# Mutating a minibinder against a bacterial transporter

Our target is a bacterial protein annotated as a transporter, possibly a single domain of it.

Target sequence: MLTELDEILKSLAPETDSQQYVFCQVPGDVTAYLEWAPVAIIQEREGSTLILTESAAREAGLEYADTFHRITLMVHSSLQAVGLTAAVSGRLAQAGIAANMVAGYCHDHIFVPAERAEEALGLLSGF

Starting minibinder: SRVREAFVYNPKTGRLIARIPLPDPDYTAEAVQSKKGDLYVLIRQKNGVLVPYIRFPKEELERQ

Predicted starting complex, target first:
């Protein structure tokens, strides 16, 4: 069990995969898009935001703008301490890297611009 | 202390098919069927984000 922030930061174990991700806006009922395996669904007044792989979004015919890489913090989210999000986002912000953080059931996920992903991974590995 | 659980039932048979621990008290689980008939369990977080967690294929549900 991780009981203090400094120990957690040294154990983040950030990992990336070989996929690119996009944020798509869809109207209404999100059940039509579940087969495309969205990473997350954010319900909003205007509709829903889906986070999908770029390949899934193209196959589904969805429009998107920028592409992102996902960095997953392999430390389990049920063990996370107060201040983890601030430390992670602060480290990236000091380098001028935009970060979109989404808490998963098991792990936190950070979406960064694809062109800054290698740098972001290095910064998060260096606590 | 005890972890809350969400109970997921087969929509056709009523049989219990999963027990999902919810260690954060603000999380809930929602079960929805896709157009193809698969049952998905989504975890709803307090910020309104839904994270797909489990899929039960339609064929599995029909065999119960």
């Amino acid at each position: 069990m991780l009981t203090e922030l400094d120990e957690i930061l040294k154990s983040l174990a950030p990992e990336t995969d070989s996929q690119q991700y996009v944020f798509c806006q869809v109207p209404g009922d999100v059940t039509a898009y579940l087969e495309w395996a969205p990473v997350a669904i954010i319900q909003e007044r205007e509709g829903s935001t889906l986070i999908l792989t770029e390949s899934a979004a193209r196959e589904a015919g969805l429009e998107y703008a920028d592409t992102f890489h996902r960095i997953t913090l392999m430390v389990h989210s049920s063990l996370q301490a107060v201040g983890l999000t601030a430390a992670v986002s602060g480290r990236l912000a000091q380098a001028g890297i935009a970060a979109n953080m989404v808490a998963g059931y098991c792990h936190d996920h950070i979406f960064v611009p694809a062109e800054r992903a290698e740098e972001a991974l290095g910064l998060l590995s260096g606590f | 202390s005890r972890v809350r659980e969400a109970f997921v039932y087969n929509p056709k048979t009523g049989r219990l098919i999963a027990r999902i621990p919810l260690p954060d008290p603000d999380y809930t689980a929602e079960a929805v069927q896709s157009k193809k008939g698969d049952l998905y369990v989504l975890i709803r977080q307090k910020n309104g984000v839904l994270v797909p967690y489990i899929r039960f294929p339609k064929e599995e549900l029909e065999r119960q």

The structures of the complexes and the effects on binding are all predicted by computation, not measured.

## The binder's fifth strand and the target's helix

Trial 1 mutates binder Lys36 to Met and Leu50 to Phe. Lys36 rests against target Glu35, while Leu50 pairs its backbone with target Ile41 and touches both Ile41 and Gln43. Predicted binding is reduced. The variant cannot be placed reliably, so we cannot say which mutation is responsible. The starting design remains our parent sequence.

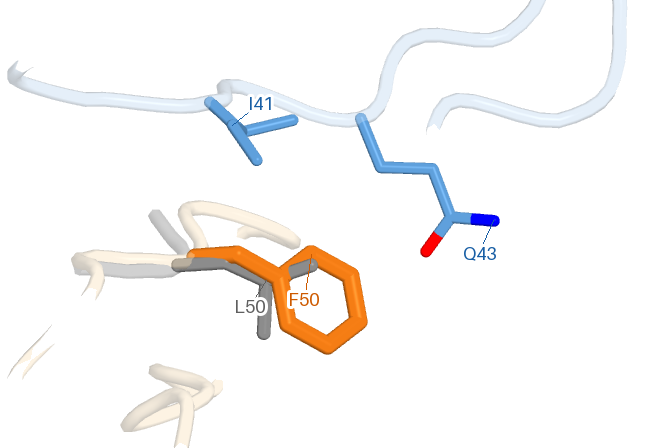
Binder Leu50 to Phe beside target Ile41 and Gln43, with the old side chain gray, the new one orange and target residues blue. Only one of the repeated predictions is pictured each time, with dashes for its possible hydrogen bonds; the text goes by what most predictions agree on, which may be fewer bonds.

Trial 2 takes binder Lys36, next to target Glu35, to Asn, and Arg44, which hydrogen-bonds to target Gln43, to Val. Predicted binding is essentially unchanged, and we keep the parent sequence. Perhaps neither positive charge is essential, although the variant's position is uncertain.

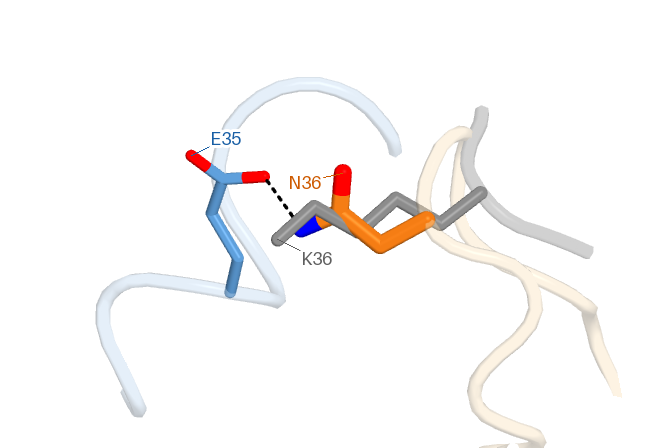
Binder Lys36 to Asn, with target Glu35.

In trial 3 we have binder Leu22 to Arg and Tyr40 to Arg. Leu22 grazes target Tyr105, and Tyr40 lies against target Leu34. Predicted binding falls, with no dependable pose. Arginine may be a poor substitute for an aromatic ring beside a leucine, but either mutation could be the cause.

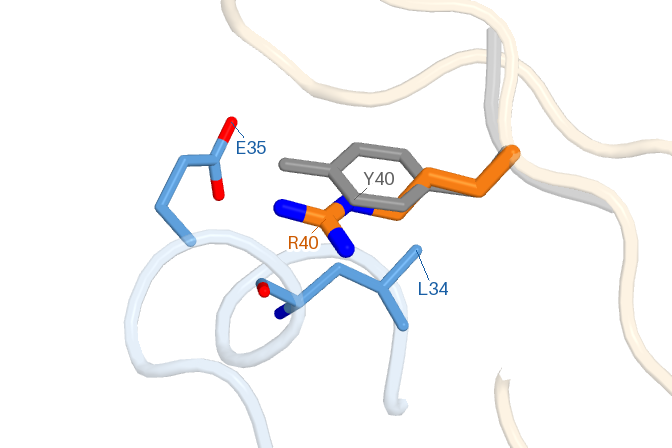
Binder Tyr40 to Arg, overlaid on the parent's pose, with target Leu34 and Glu35.

Trial 4 replaces two binder prolines, Pro21 to Ile and Pro52 to Met. The backbone of Pro21 hydrogen-bonds to target Tyr105, and Pro52 sits against target Pro38. Predicted binding is reduced, and the new contacts are unclear. Proline restricts the backbone, so losing either might loosen the binder's shape.

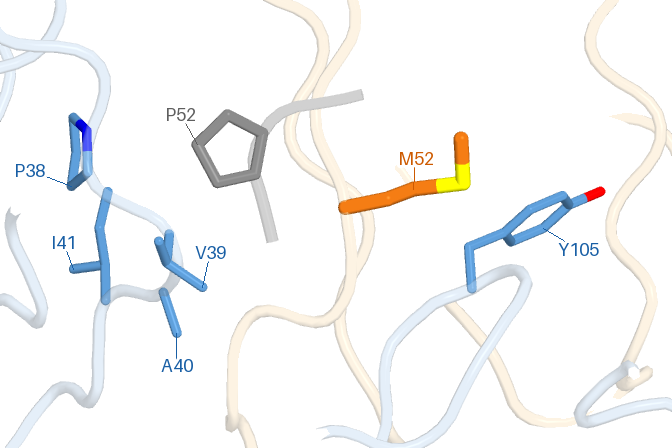
Binder Pro52 to Met, overlaid on the parent's pose, with target Pro38 through Ile41 and Tyr105.

Trial 5 pairs binder Gln45 to Asp with Leu50 to Ile. Gln45 hydrogen-bonds to the backbone of target Ala103, and Leu50 lies along target Ile41 and Gln43. The pair reduces predicted binding and leaves the pose in doubt. Aspartate might be too short for that hydrogen bond, or isoleucine's branching might fit less well.

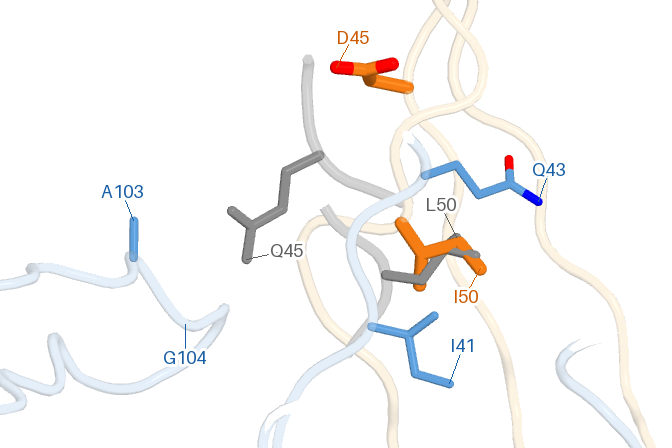
Binder Leu50 to Ile and Gln45 to Asp, with target Ile41, Gln43, Ala103 and Gly104.

Trial 6 mutates binder Ser34 to Glu, replacing a hydroxyl that hydrogen-bonds to target Glu35. Predicted binding drops. We have no trustworthy pose, but repulsion between neighbouring carboxylates is a plausible reason.

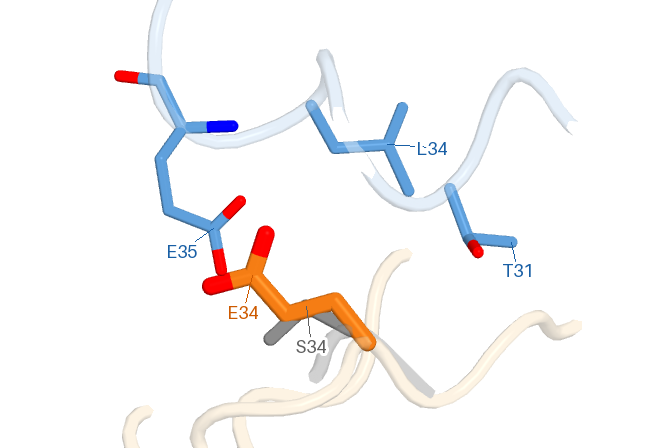
Binder Ser34 to Glu, overlaid on the parent's pose, with target Thr31, Leu34 and Glu35.

Trial 7 mutates binder Val51 to Ile in the fifth strand, where valine only brushes target Val39 and Ala103. Predicted binding is improved. Ile51 settles against target Ala40, suggesting that its extra carbon fills a small nonpolar gap. This becomes the parent sequence.

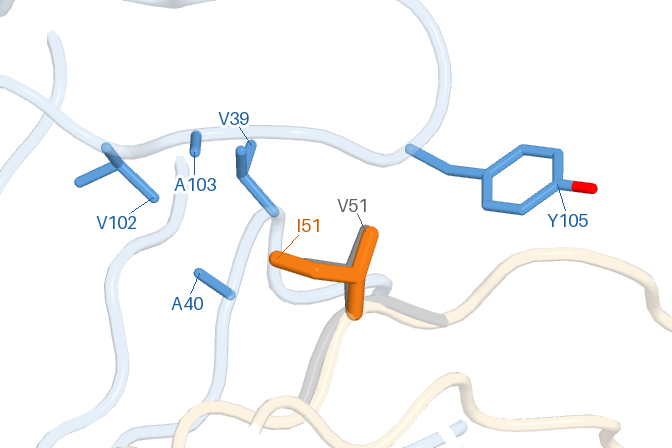
Binder Val51 to Ile, with target Val39, Ala40, Val102, Ala103 and Tyr105.

Trial 8 combines binder Ser34 to Leu with Lys36 to Ser. In this parent, Ser34 just reaches target Glu35, while Lys36 leans on it. Predicted binding is reduced. Binder Leu34 and Leu42 now both meet the target's Leu34, but Ser36 holds no lasting contact. The added hydrophobic contact apparently fails to repay what is lost around target Glu35.

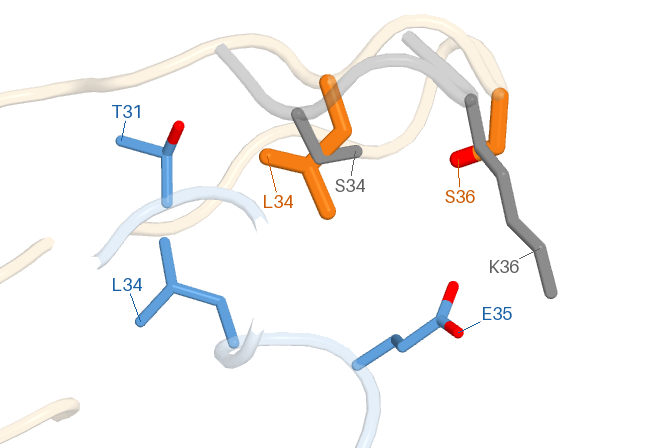
Binder Ser34 to Leu and Lys36 to Ser, with target Thr31, Leu34 and Glu35.

Trial 9 mutates binder Pro52 to Asn, at the contact with target Pro38. Predicted binding is sharply reduced, and no reliable pose emerges. Since this mutation comes alone, we can infer that proline matters here, perhaps for its compact nonpolar ring or its hold on the backbone.

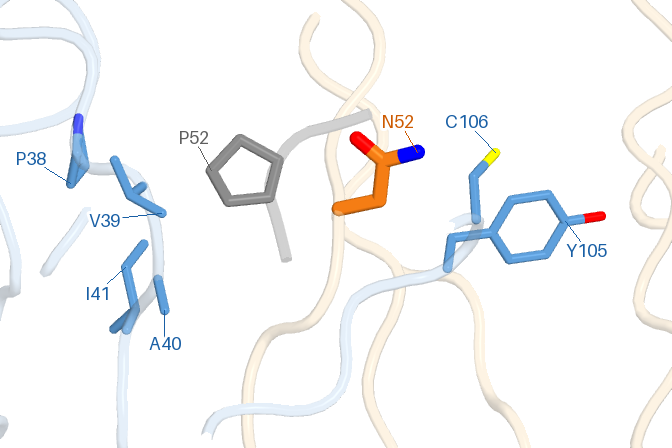
Binder Pro52 to Asn, overlaid on the parent's pose, with target Pro38 through Ile41, Tyr105 and Cys106.

## Around target Tyr105 and Glu35

Trial 10 brings binder Tyr27 to Trp and Asp38 to Asn. Tyr27, in a loop, lies against target Tyr105, while Asp38 has no stable partner on the target. Predicted binding is greatly improved, and both mutations enter the parent sequence.

Trp27 keeps the Tyr105 contact, and Asn38 hydrogen-bonds to target Glu35. Notice the neighbours too: binder Ser34 and Tyr40 close against that glutamate, with Tyr40 adding a hydrogen bond. A larger ring may cover Tyr105 better, and a neutral amide can donate a hydrogen bond where an acid would repel. We cannot divide the credit between them.

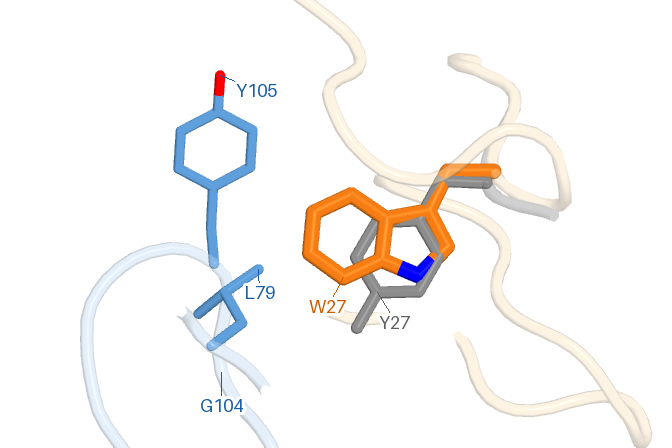
Binder Tyr27 to Trp, with target Leu79, Gly104 and Tyr105.

Trial 11 mutates binder Leu42 to Phe and Pro52 to His. Leu42 skims target Leu34, and Pro52 meets target Pro38. We see a large reduction in predicted binding, without a credible pose. The larger rings may crowd the interface, though losing the proline could be enough, as trial 9 suggests.

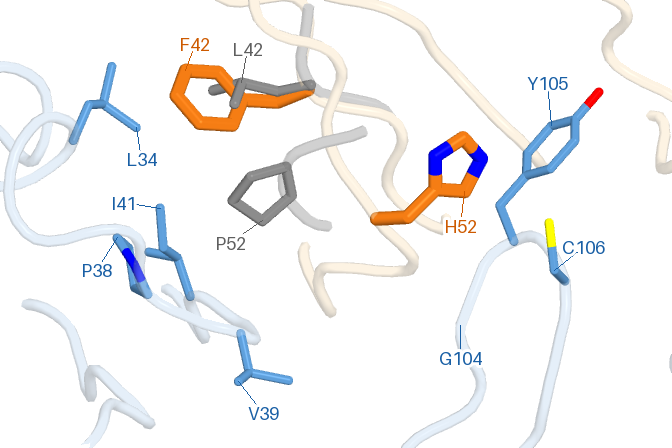
Binder Pro52 to His and Leu42 to Phe, overlaid on the parent's pose, with target residues including Leu34, Pro38 and Tyr105.

In trial 12 we have binder Ser34 to Arg and Tyr40 to Leu. Both old residues touch and hydrogen-bond to target Glu35, and Tyr40 also contacts target Leu34. Predicted binding falls steeply, and the placement is uncertain. You might expect arginine to suit a glutamate, but the pair removes two hydroxyl groups that are probably well positioned for it.

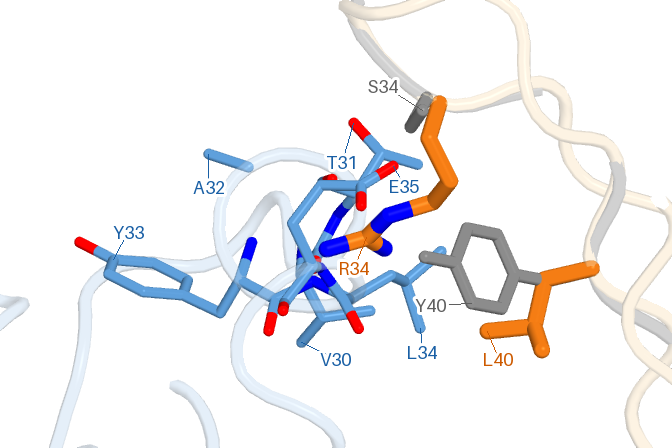
Binder Ser34 to Arg and Tyr40 to Leu, overlaid on the parent's pose, with target Val30 through Glu35.

Trial 13 mutates binder Trp27 to Met, where the indole rests on target Tyr105. Predicted binding is greatly reduced. Methionine still reaches Tyr105, but a backbone hydrogen bond between binder Gly48 and target Gln43 disappears. A broad, rigid ring may seat the whole binder in a way that a flexible chain cannot.

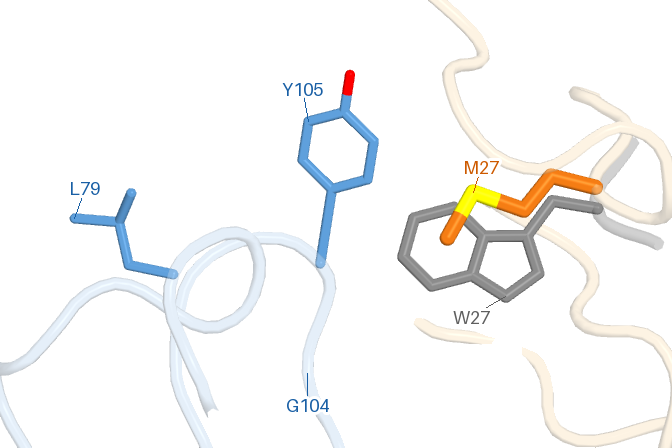
Binder Trp27 to Met, with target Leu79, Gly104 and Tyr105.

## The binder's strands and the adjoining loop

Trial 14 pairs binder Gln33 to Phe with Tyr53 to Leu. Gln33 makes no consistent target contact, and Tyr53 lies against target Tyr105. Predicted binding improves, giving us a new parent sequence.

Phe33 only grazes target Thr31, and Leu53 retains the Tyr105 contact. Elsewhere, binder Ile20 meets Tyr105 as Pro23 leaves it, binder Lys35 reaches target Ala32, and binder Arg55 forms a salt bridge with target Glu35. The gain may come from this resettling, which either mutation could cause.

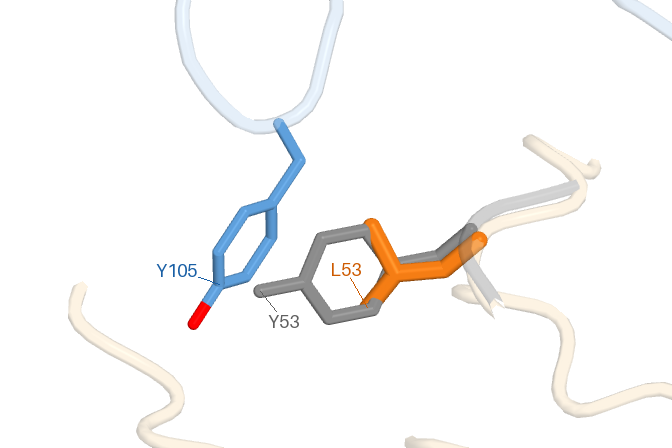
Binder Tyr53 to Leu, with target Tyr105.

Trial 15 combines binder Leu42 to Phe with Val49 to Glu. Leu42 lightly touches target Leu34, and Val49 sits against target Ile42. Predicted binding is much reduced, with no clear pose. A charge beside isoleucine is probably costly, but Phe42 also features in trial 11 and may contribute.

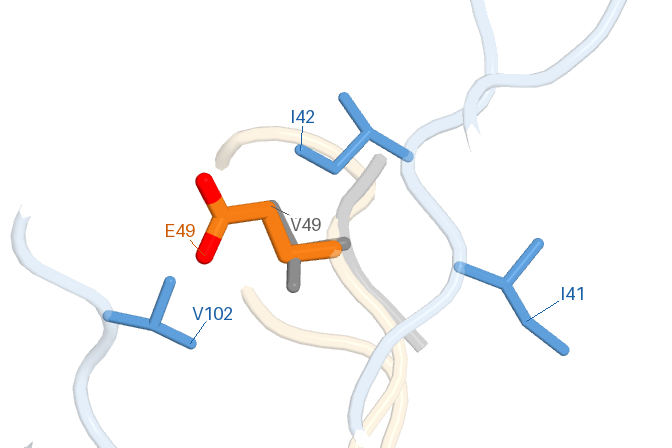
Binder Val49 to Glu, overlaid on the parent's pose, with target Ile41, Ile42 and Val102.

Trial 16 mutates binder Leu22 to Ala, a loop position with no persistent target contact in this parent. Predicted binding is strongly reduced. Ala22 brushes target Tyr105, which does not explain the loss. Possibly leucine supports the loop from within the binder.

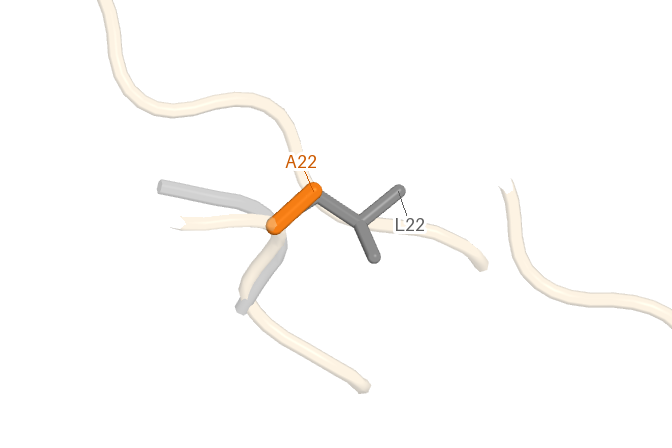
Binder Leu22 to Ala, with no target residue near enough to be drawn.

## The whole interface

The best design is the one from trial 14, carrying Tyr27 to Trp, Gln33 to Phe, Asp38 to Asn, Val51 to Ile and Tyr53 to Leu. Its predicted binding is greatly improved over the start, and its interface is modelled with confidence.

Final sequence: SRVREAFVYNPKTGRLIARIPLPDPDWTAEAVFSKKGNLYVLIRQKNGVLIPLIRFPKEELERQ

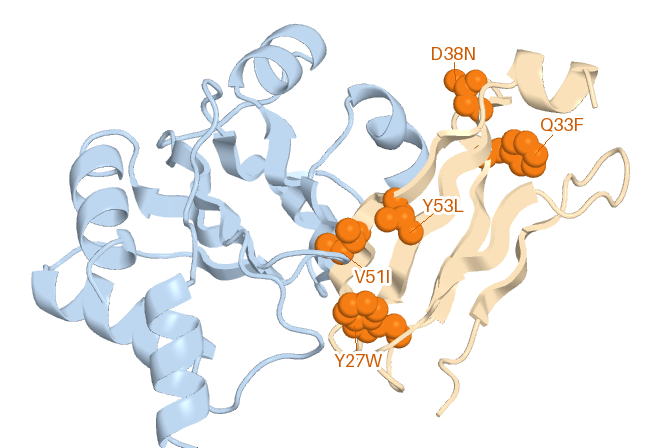
The final complex, with the target pale blue, the binder pale orange and side chains that differ from the start as orange spheres.

So what does this target want? Along its Ala40 to Gln43 strand, the predictions favor backbone pairing through binder Gly48 and Leu50, with aliphatic side chains at Val49, Leu50 and Ile51. Binder Arg44 and Gln45 add hydrogen bonds nearby. Around target Tyr105, they favor a large aromatic at binder position 27, accompanied by nonpolar Ile20, Ile43 and Leu53 and a backbone hydrogen bond from Pro21.

At target Glu35, the favored binder offers hydrogen-bond donors at Ser34, Asn38 and Tyr40, plus the positive charge of Arg55. Close by, its Lys35 forms a salt bridge with target Asp29.

The predictions argue against acids near target Glu35, larger residues at binder position 34, and a flexible chain in place of Trp27. They also favor keeping binder Leu22 and Pro52, even though neither is among the final design's main contacts.